The starting design is a 79-residue minibinder that lays its first helix against a cyanobacterial DUF5615 domain-containing protein.

Target sequence: MTIKYLIDENINPLYPKQIKLKEPDIIVQVIGETGIPPKGTLDPEILCLCEENNFILVTNNRTSMPVHLADHVAVNRHIPGIFILNPNLSVGDNIEELILVALASEDGEYQDRIVYLPLP

Starting design: NMSTRDMNPEQYEAYLRRILGKYFRRKAAFLDDEYLEYARRNGLYSEELAERVRREIFAEQDRFYEERVAEHLRKRAAQ

Folding the sequences together gives this model.
Amino acid sequence: MTIKYLIDENINPLYPKQIKLKEPDIIVQVIGETGIPPKGTLDPEILCLCEENNFILVTNNRTSMPVHLADHVAVNRHIPGIFILNPNLSVGDNIEELILVALASEDGEYQDRIVYLPLP
Amino acid sequence: NMSTRDMNPEQYEAYLRRILGKYFRRKAAFLDDEYLEYARRNGLYSEELAERVRREIFAEQDRFYEERVAEHLRKRAAQ
């Protein structure tokens, strides 16, 4: 299965650029880039969009995202996964983790989980 | 810096083994610890079992690399 990433609007633009440059077949979209979703879309709606379009969400938001995911699951919704970037890793190291996931992951491996990079 | 689309099969395999090597090593170490610890606890451990488990893990990894390299070659041929 092909992993698809939806990247939070506040993430360093090197992330989508470098992922696409190294692995052009990985589908990467940025919130606001295509207008769907537009910038400023609230996190609960972002989770619904990820579910509908089979996106793993990539974000820095480790504070409110656990609550948003719990609320999402509580009403019998699901999401392919949420990856939290590690501020103590270089941009390149975080990108390598995202590429690793896209190349190695099995279907549903991260369903309904928040994964704090790097992979355990 | 090179896009993987520009890699020949040998370069692509080397790239995959570099990028995925840490993932497979961690996964194999986790499976080794959990499975063989369970086997020891339940009186099922043997050196033959341990060797077979490791062989199967590495054989699965080798199949994974072979499949990805074959897919890459097909994609290059279609460019």
């Amino acid at each position: 299965m092909t992993i698809k990433y939806l990247i939070d609007e506040n993430i360093n633009p090197l992330y989508p650029k470098q992922i696409k440059l190294k692995e052009p077949d990985i589908i990467v979209q940025v919130i606001g880039e295509t207008g769907i979703p537009p910038k400023g879309t609230l996190d609960p709606e972002i989770l619904c969009l990820c579910e509908e379009n089979n996106f793993i969400l990539v974000t820095n938001n480790r504070t409110s995202m656990p609550v948003h995911l719990a609320d999402h699951v509580a009403v019998n919704r699901h999401i392919p996964g949420i990856f939290i970037l590690n501020p103590n890793l270089s941009v390149g190291d975080n990108i390598e983790e995202l590429i690793l996931v896209a190349l190695a992951s099995e279907d549903g491996e991260y369903q309904d989980r928040i994964v704090y990079l790097p992979l355990p | 810096n090179m896009s993987t689309r520009d890699m020949n099969p040998e370069q692509y395999e080397a790239y995959l083994r570099r990028i995925l090597g840490k993932y497979f090593r961690r996964k194999a170490a986790f499976l080794d610890d959990e499975y063989l610890e369970y086997a020891r606890r339940n009186g099922l451990y043997s050196e033959e079992l341990a060797e077979r488990v490791r062989r199967e893990i590495f054989a699965e990894q080798d199949r994974f690399y072979e499949e990805r390299v074959a897919e890459h070659l097909r994609k290059r041929a279609a460019q």

Binder I19, L20 and Y23 rest along a target helix bearing E96, L100 and A104, while binder R18 and K22 pair with target E96 and E97. The binder's N-terminal loop meets a second patch, from target K22 to D25. All structures and outcomes here are computed, with each verdict drawn from a predicted interface rather than an assay.

The first candidate combines L16→M and L20→R in helix 1. As long as both are included, the binder is predicted to underperform the incumbent, the best design so far. Binder L16 originally grazes target L103, and L20 lies against target L100. The mutant cannot be placed reliably. A charge beside nonpolar surface is a plausible cause, but the two mutations are not separated.

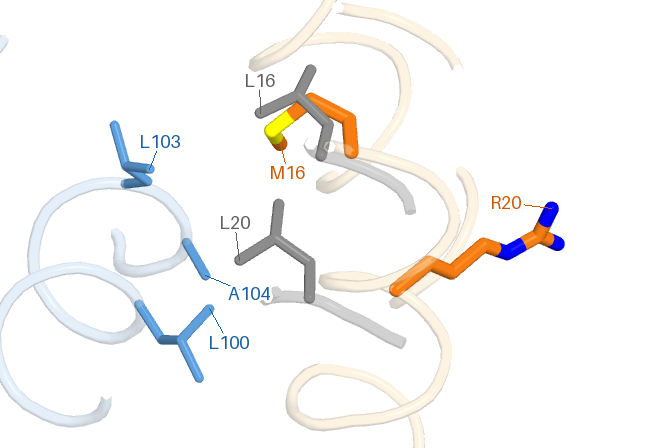
L20→R and L16→M near target L100, L103 and A104, with old side chains gray, new ones orange and target residues blue. Here and below, any dashes link polar atoms that lie close in one sampled model; the discussion ignores those that don't recur across predictions.

R26→Q, farther along helix 1, is evaluated next, and the predicted effect on binding is neutral. Arginine touches target L119 and P120 and hydrogen-bonds to their backbones. Glutamine keeps both interactions with P120, which apparently suffices in this setting. The starting design remains the incumbent.

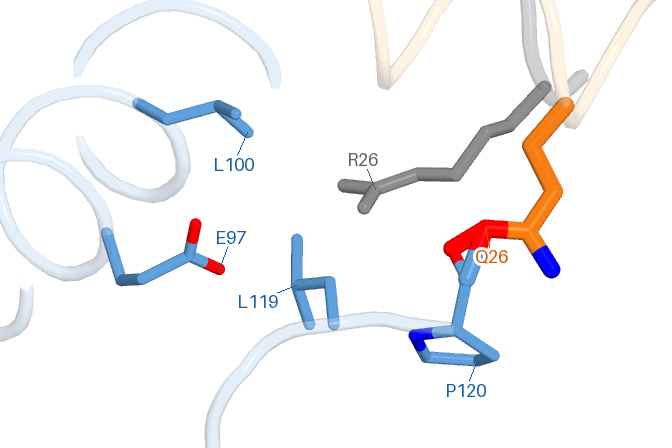
R26→Q beside target E97, L100, L119 and P120.

Following L16→G, the binder is expected to bind far less tightly, and no dependable pose emerges. Leucine's marginal contact with target L103 hardly explains so large a loss. Glycine removes the side chain and loosens the backbone, so it may destabilize helix 1 itself.

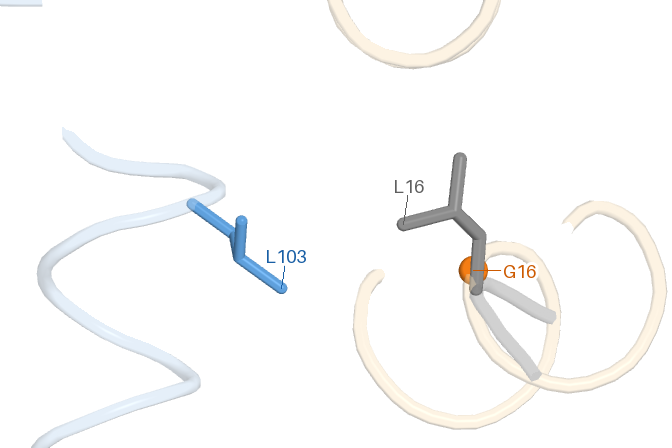
L16→G near target L103.

What I19→K does is lower the predicted affinity. Isoleucine sits against target E96, so lysine might seem to offer a salt bridge, yet the mutant has no convincing placement. The position probably needs nonpolar bulk despite its acidic neighbor.

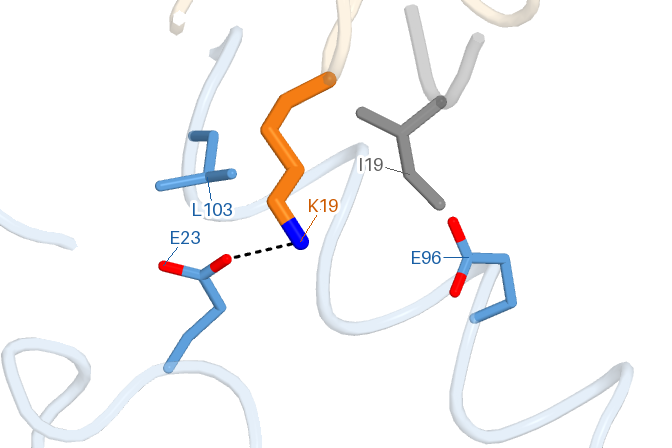
I19→K among target E23, E96 and L103.

Given L20→Q and K75→R, modelled binding drops sharply. In the incumbent, L20 covers target L100, and K75 in helix 2 pairs with target D25. The new pose is uncertain. Because arginine preserves the charge, the polar residue at 20 is the likelier cause, though it is not tested alone.

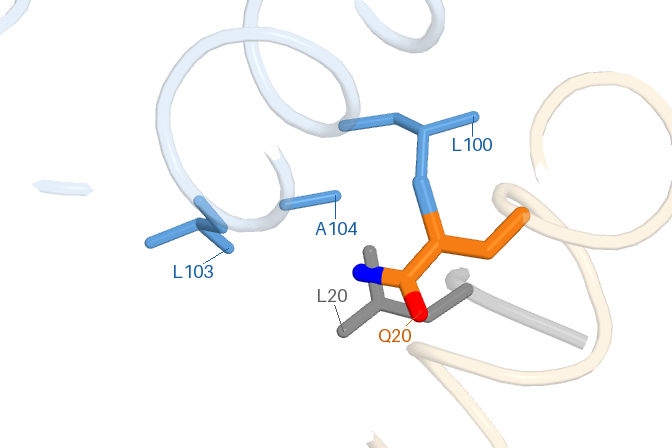
L20→Q facing target L100, L103 and A104.

As long as R5→N and L20→S are present, the binder is predicted to fall far short of the incumbent. Asparagine removes the loop charge that pairs with target D25, and serine is a small, polar substitute for the leucine against target L100. Again no reliable pose results. Every polar replacement at 20 has accompanied a loss, although always with a second mutation.

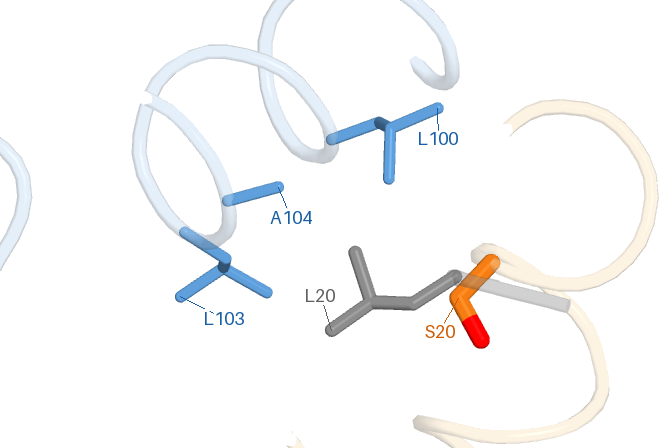
L20→S facing target L100, L103 and A104.

T4→S, in the N-terminal loop, is assessed for binding, and the computed verdict is favorable. Serine retains threonine's hydrogen bonds to the backbone of target K22 and to target E23. It gives up packing against E23, which binder Y15 takes over, so removing the methyl group may let the tyrosine settle closer. This candidate becomes the incumbent.

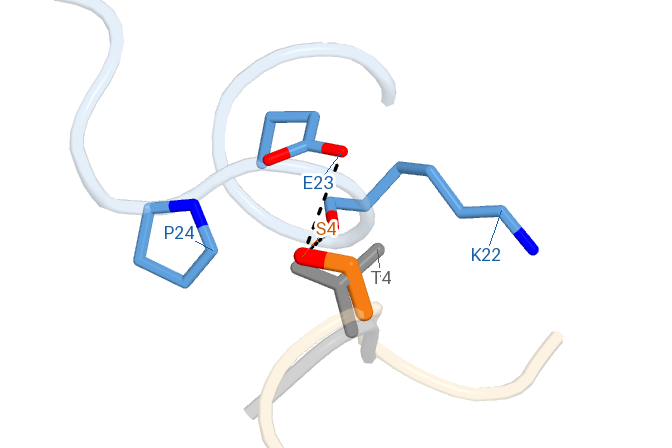
T4→S alongside target K22, E23 and P24.

Following F30→Q in helix 1, the binder is expected to hold the target more tightly. Phenylalanine has no consistent partner, whereas glutamine rests on target P120, perhaps suiting the exposed end of that chain. Contacts also shift along the helix: binder L20 moves from target L100 to A104, binder K22 switches from target E97 to E96, and binder Y23 gains a hydrogen bond to target Y110. The benefit may lie in this wider reseating. Q30 is carried forward with S4.

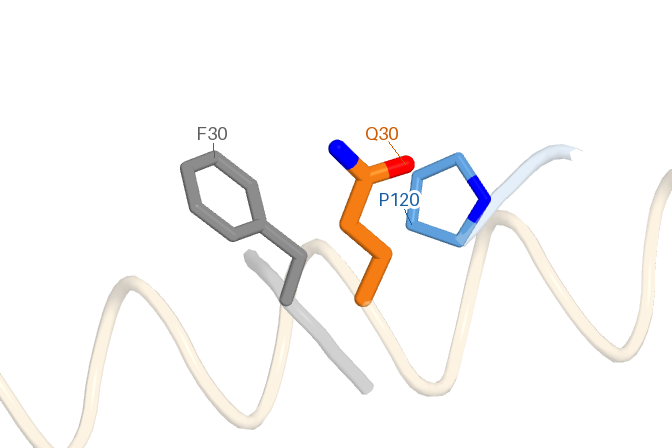
F30→Q near target P120, with the old binder superimposed on the new pose.

The effect of R26→H is to lower computed affinity. In the current incumbent, R26 forms a salt bridge with target E97. Histidine, shorter and mostly uncharged, instead touches target P120 and bonds to its backbone, while binder Q30 loses its contact there. That exchange seems a poor return for the salt bridge.

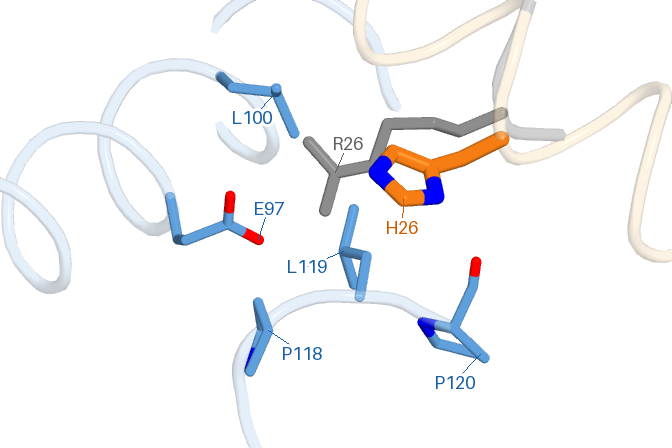
R26→H among target E97, L119 and P120.

Given R18→H and K27→Y, both in helix 1, predicted binding falls steeply. The original residues form salt bridges with target E96 and E109, respectively. Histidine only brushes E96, and tyrosine finds no lasting partner. Binder M2, Y23 and F24 also lose contacts with target K22, Y110 and A104. The two charge pairs may help hold the helix in place, though their shares are unknown.

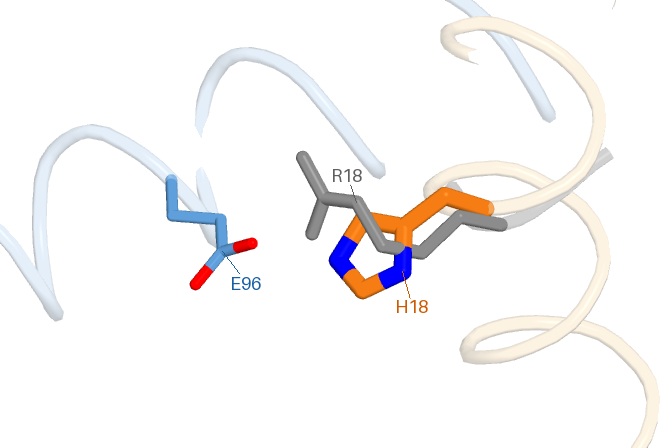
R18→H beside target E96.

As long as K27→E is included, the binder is expected to underperform the incumbent. The salt bridge to target E109 gives way to two neighboring negative charges, and binder M2 and Y15 lose contact with target K22. This single mutation supports a preference for positive charge at 27.

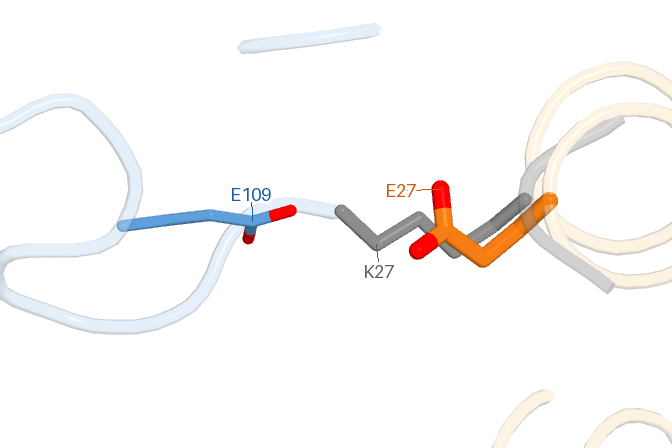
K27→E opposite target E109.

When R5→M is evaluated, the prediction is neutral. Methionine preserves the packing against target P24 but loses the salt bridge to D25, and binder M2 and Y15 again release target K22. Those interactions appear dispensable here, perhaps because a long side chain still covers the proline. The incumbent keeps R5.

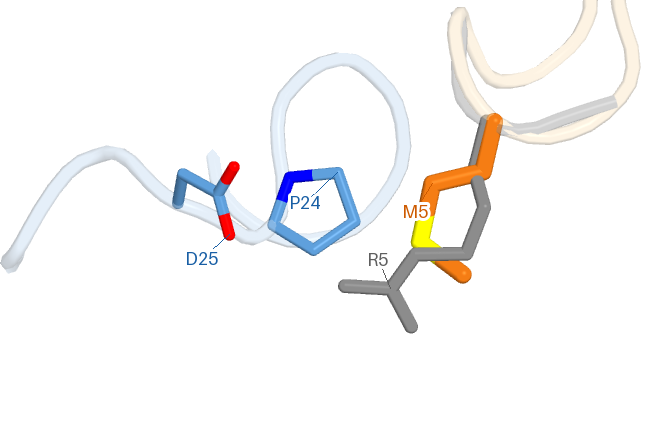
R5→M beside target P24 and D25.

Following R26→Q and Y65→F, the binder is predicted to bind less tightly. Glutamine forfeits the salt bridge to target E97 and only skims P120. Binder K22 picks up E97, but M2, Y15 and F24 lose target contacts. Neither residue at 65, in helix 2, steadily touches the target. The once-neutral R26→Q may matter now that arginine pairs with E97, although an indirect effect of Y65→F remains possible.

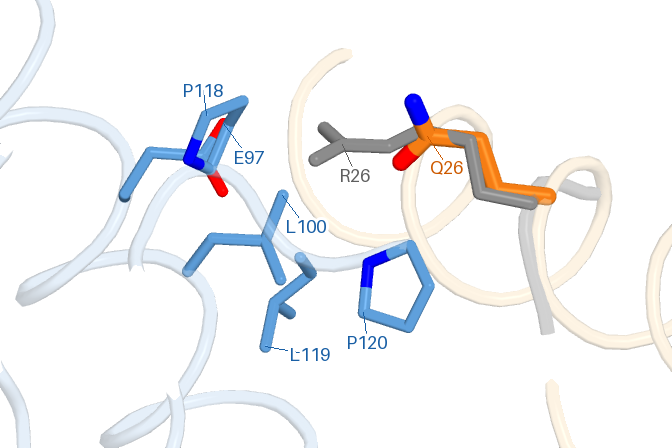
R26→Q among target E97, L119 and P120.

What I19→L and D33→R do together is raise the modelled affinity. Leucine lies against target E96 and L100 just as isoleucine does. Later in helix 1, arginine just reaches target P120, where aspartate has no stable contact. These contacts do not explain the gain. Leucine's greater helix propensity or added positive charge near an acidic surface could contribute. Both mutations enter the incumbent.

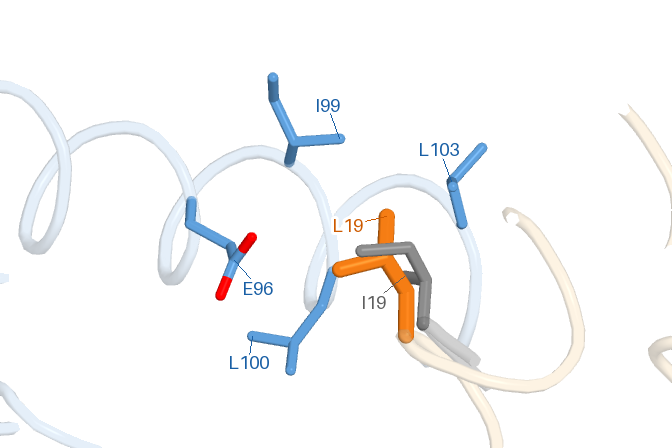
I19→L against target E96, I99, L100 and L103.

Given Q79→A, predicted binding stays level. The binder's terminal glutamine only grazes target D25, and alanine makes no persistent contact, so little appears to be at stake. The incumbent stands.

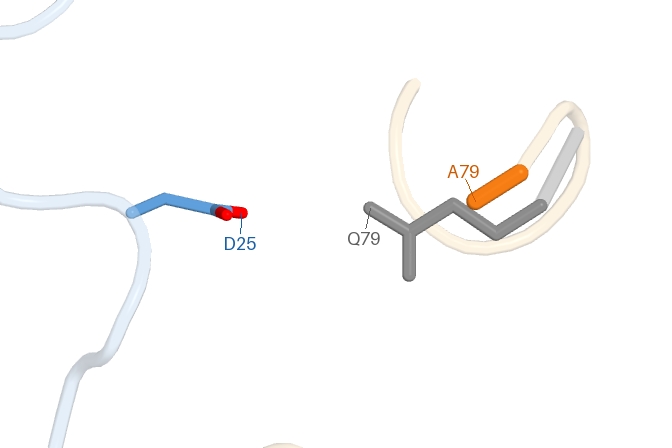
Q79→A near target D25.

As long as L19→I and R26→Q are included, the binder is predicted to trail the incumbent. Isoleucine keeps the packing against target E96 and L100. Glutamine replaces a salt bridge to target E97 and a hydrogen bond to the L119 backbone with glancing contacts, and binder M2 and Y15 let go of target K22. This points toward position 26, but the reversion at 19 may share the cost.

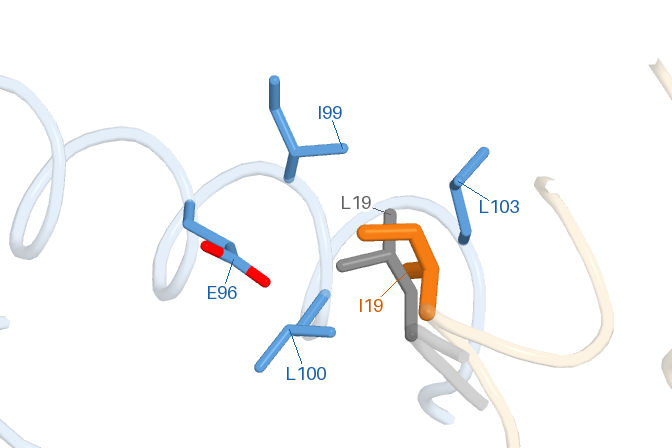
L19→I against target E96, I99, L100 and L103.

The best design overall carries T4→S, I19→L, F30→Q and D33→R. Its interface is modelled with confidence, and it is predicted to bind far better than the starting design.

Final design: NMSSRDMNPEQYEAYLRRLLGKYFRRKAAQLDREYLEYARRNGLYSEELAERVRREIFAEQDRFYEERVAEHLRKRAAQ

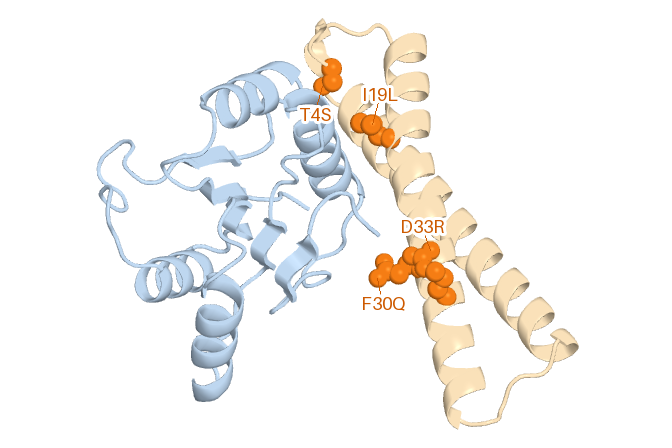
The final complex, with the target pale blue, the binder pale orange and side chains that differ from the start as orange spheres.

Against this target, the predictions favor a helix with a nonpolar center and positively charged flanks. Binder L19, L20, Y23 and F24 cover the surface around target L100, L103 and A104, with Y23 also hydrogen-bonding to target E109 and Y110. Long basic side chains meet the surrounding acids: binder R18 and K22 pair with target E96, R26 with E97, and K27 with E109. At the edges, the preference is for a small hydroxyl residue at binder position 4 and glutamine at 30, while R68 and H72 of helix 2 bond to the target backbone, contacts that remain untested. Binder positions 5 and 79 tolerate the substitutions tried. The predictions argue against glycine at 16, polar or charged residues at 19 and probably 20, an acid at 27, and giving up the salt bridges along helix 1.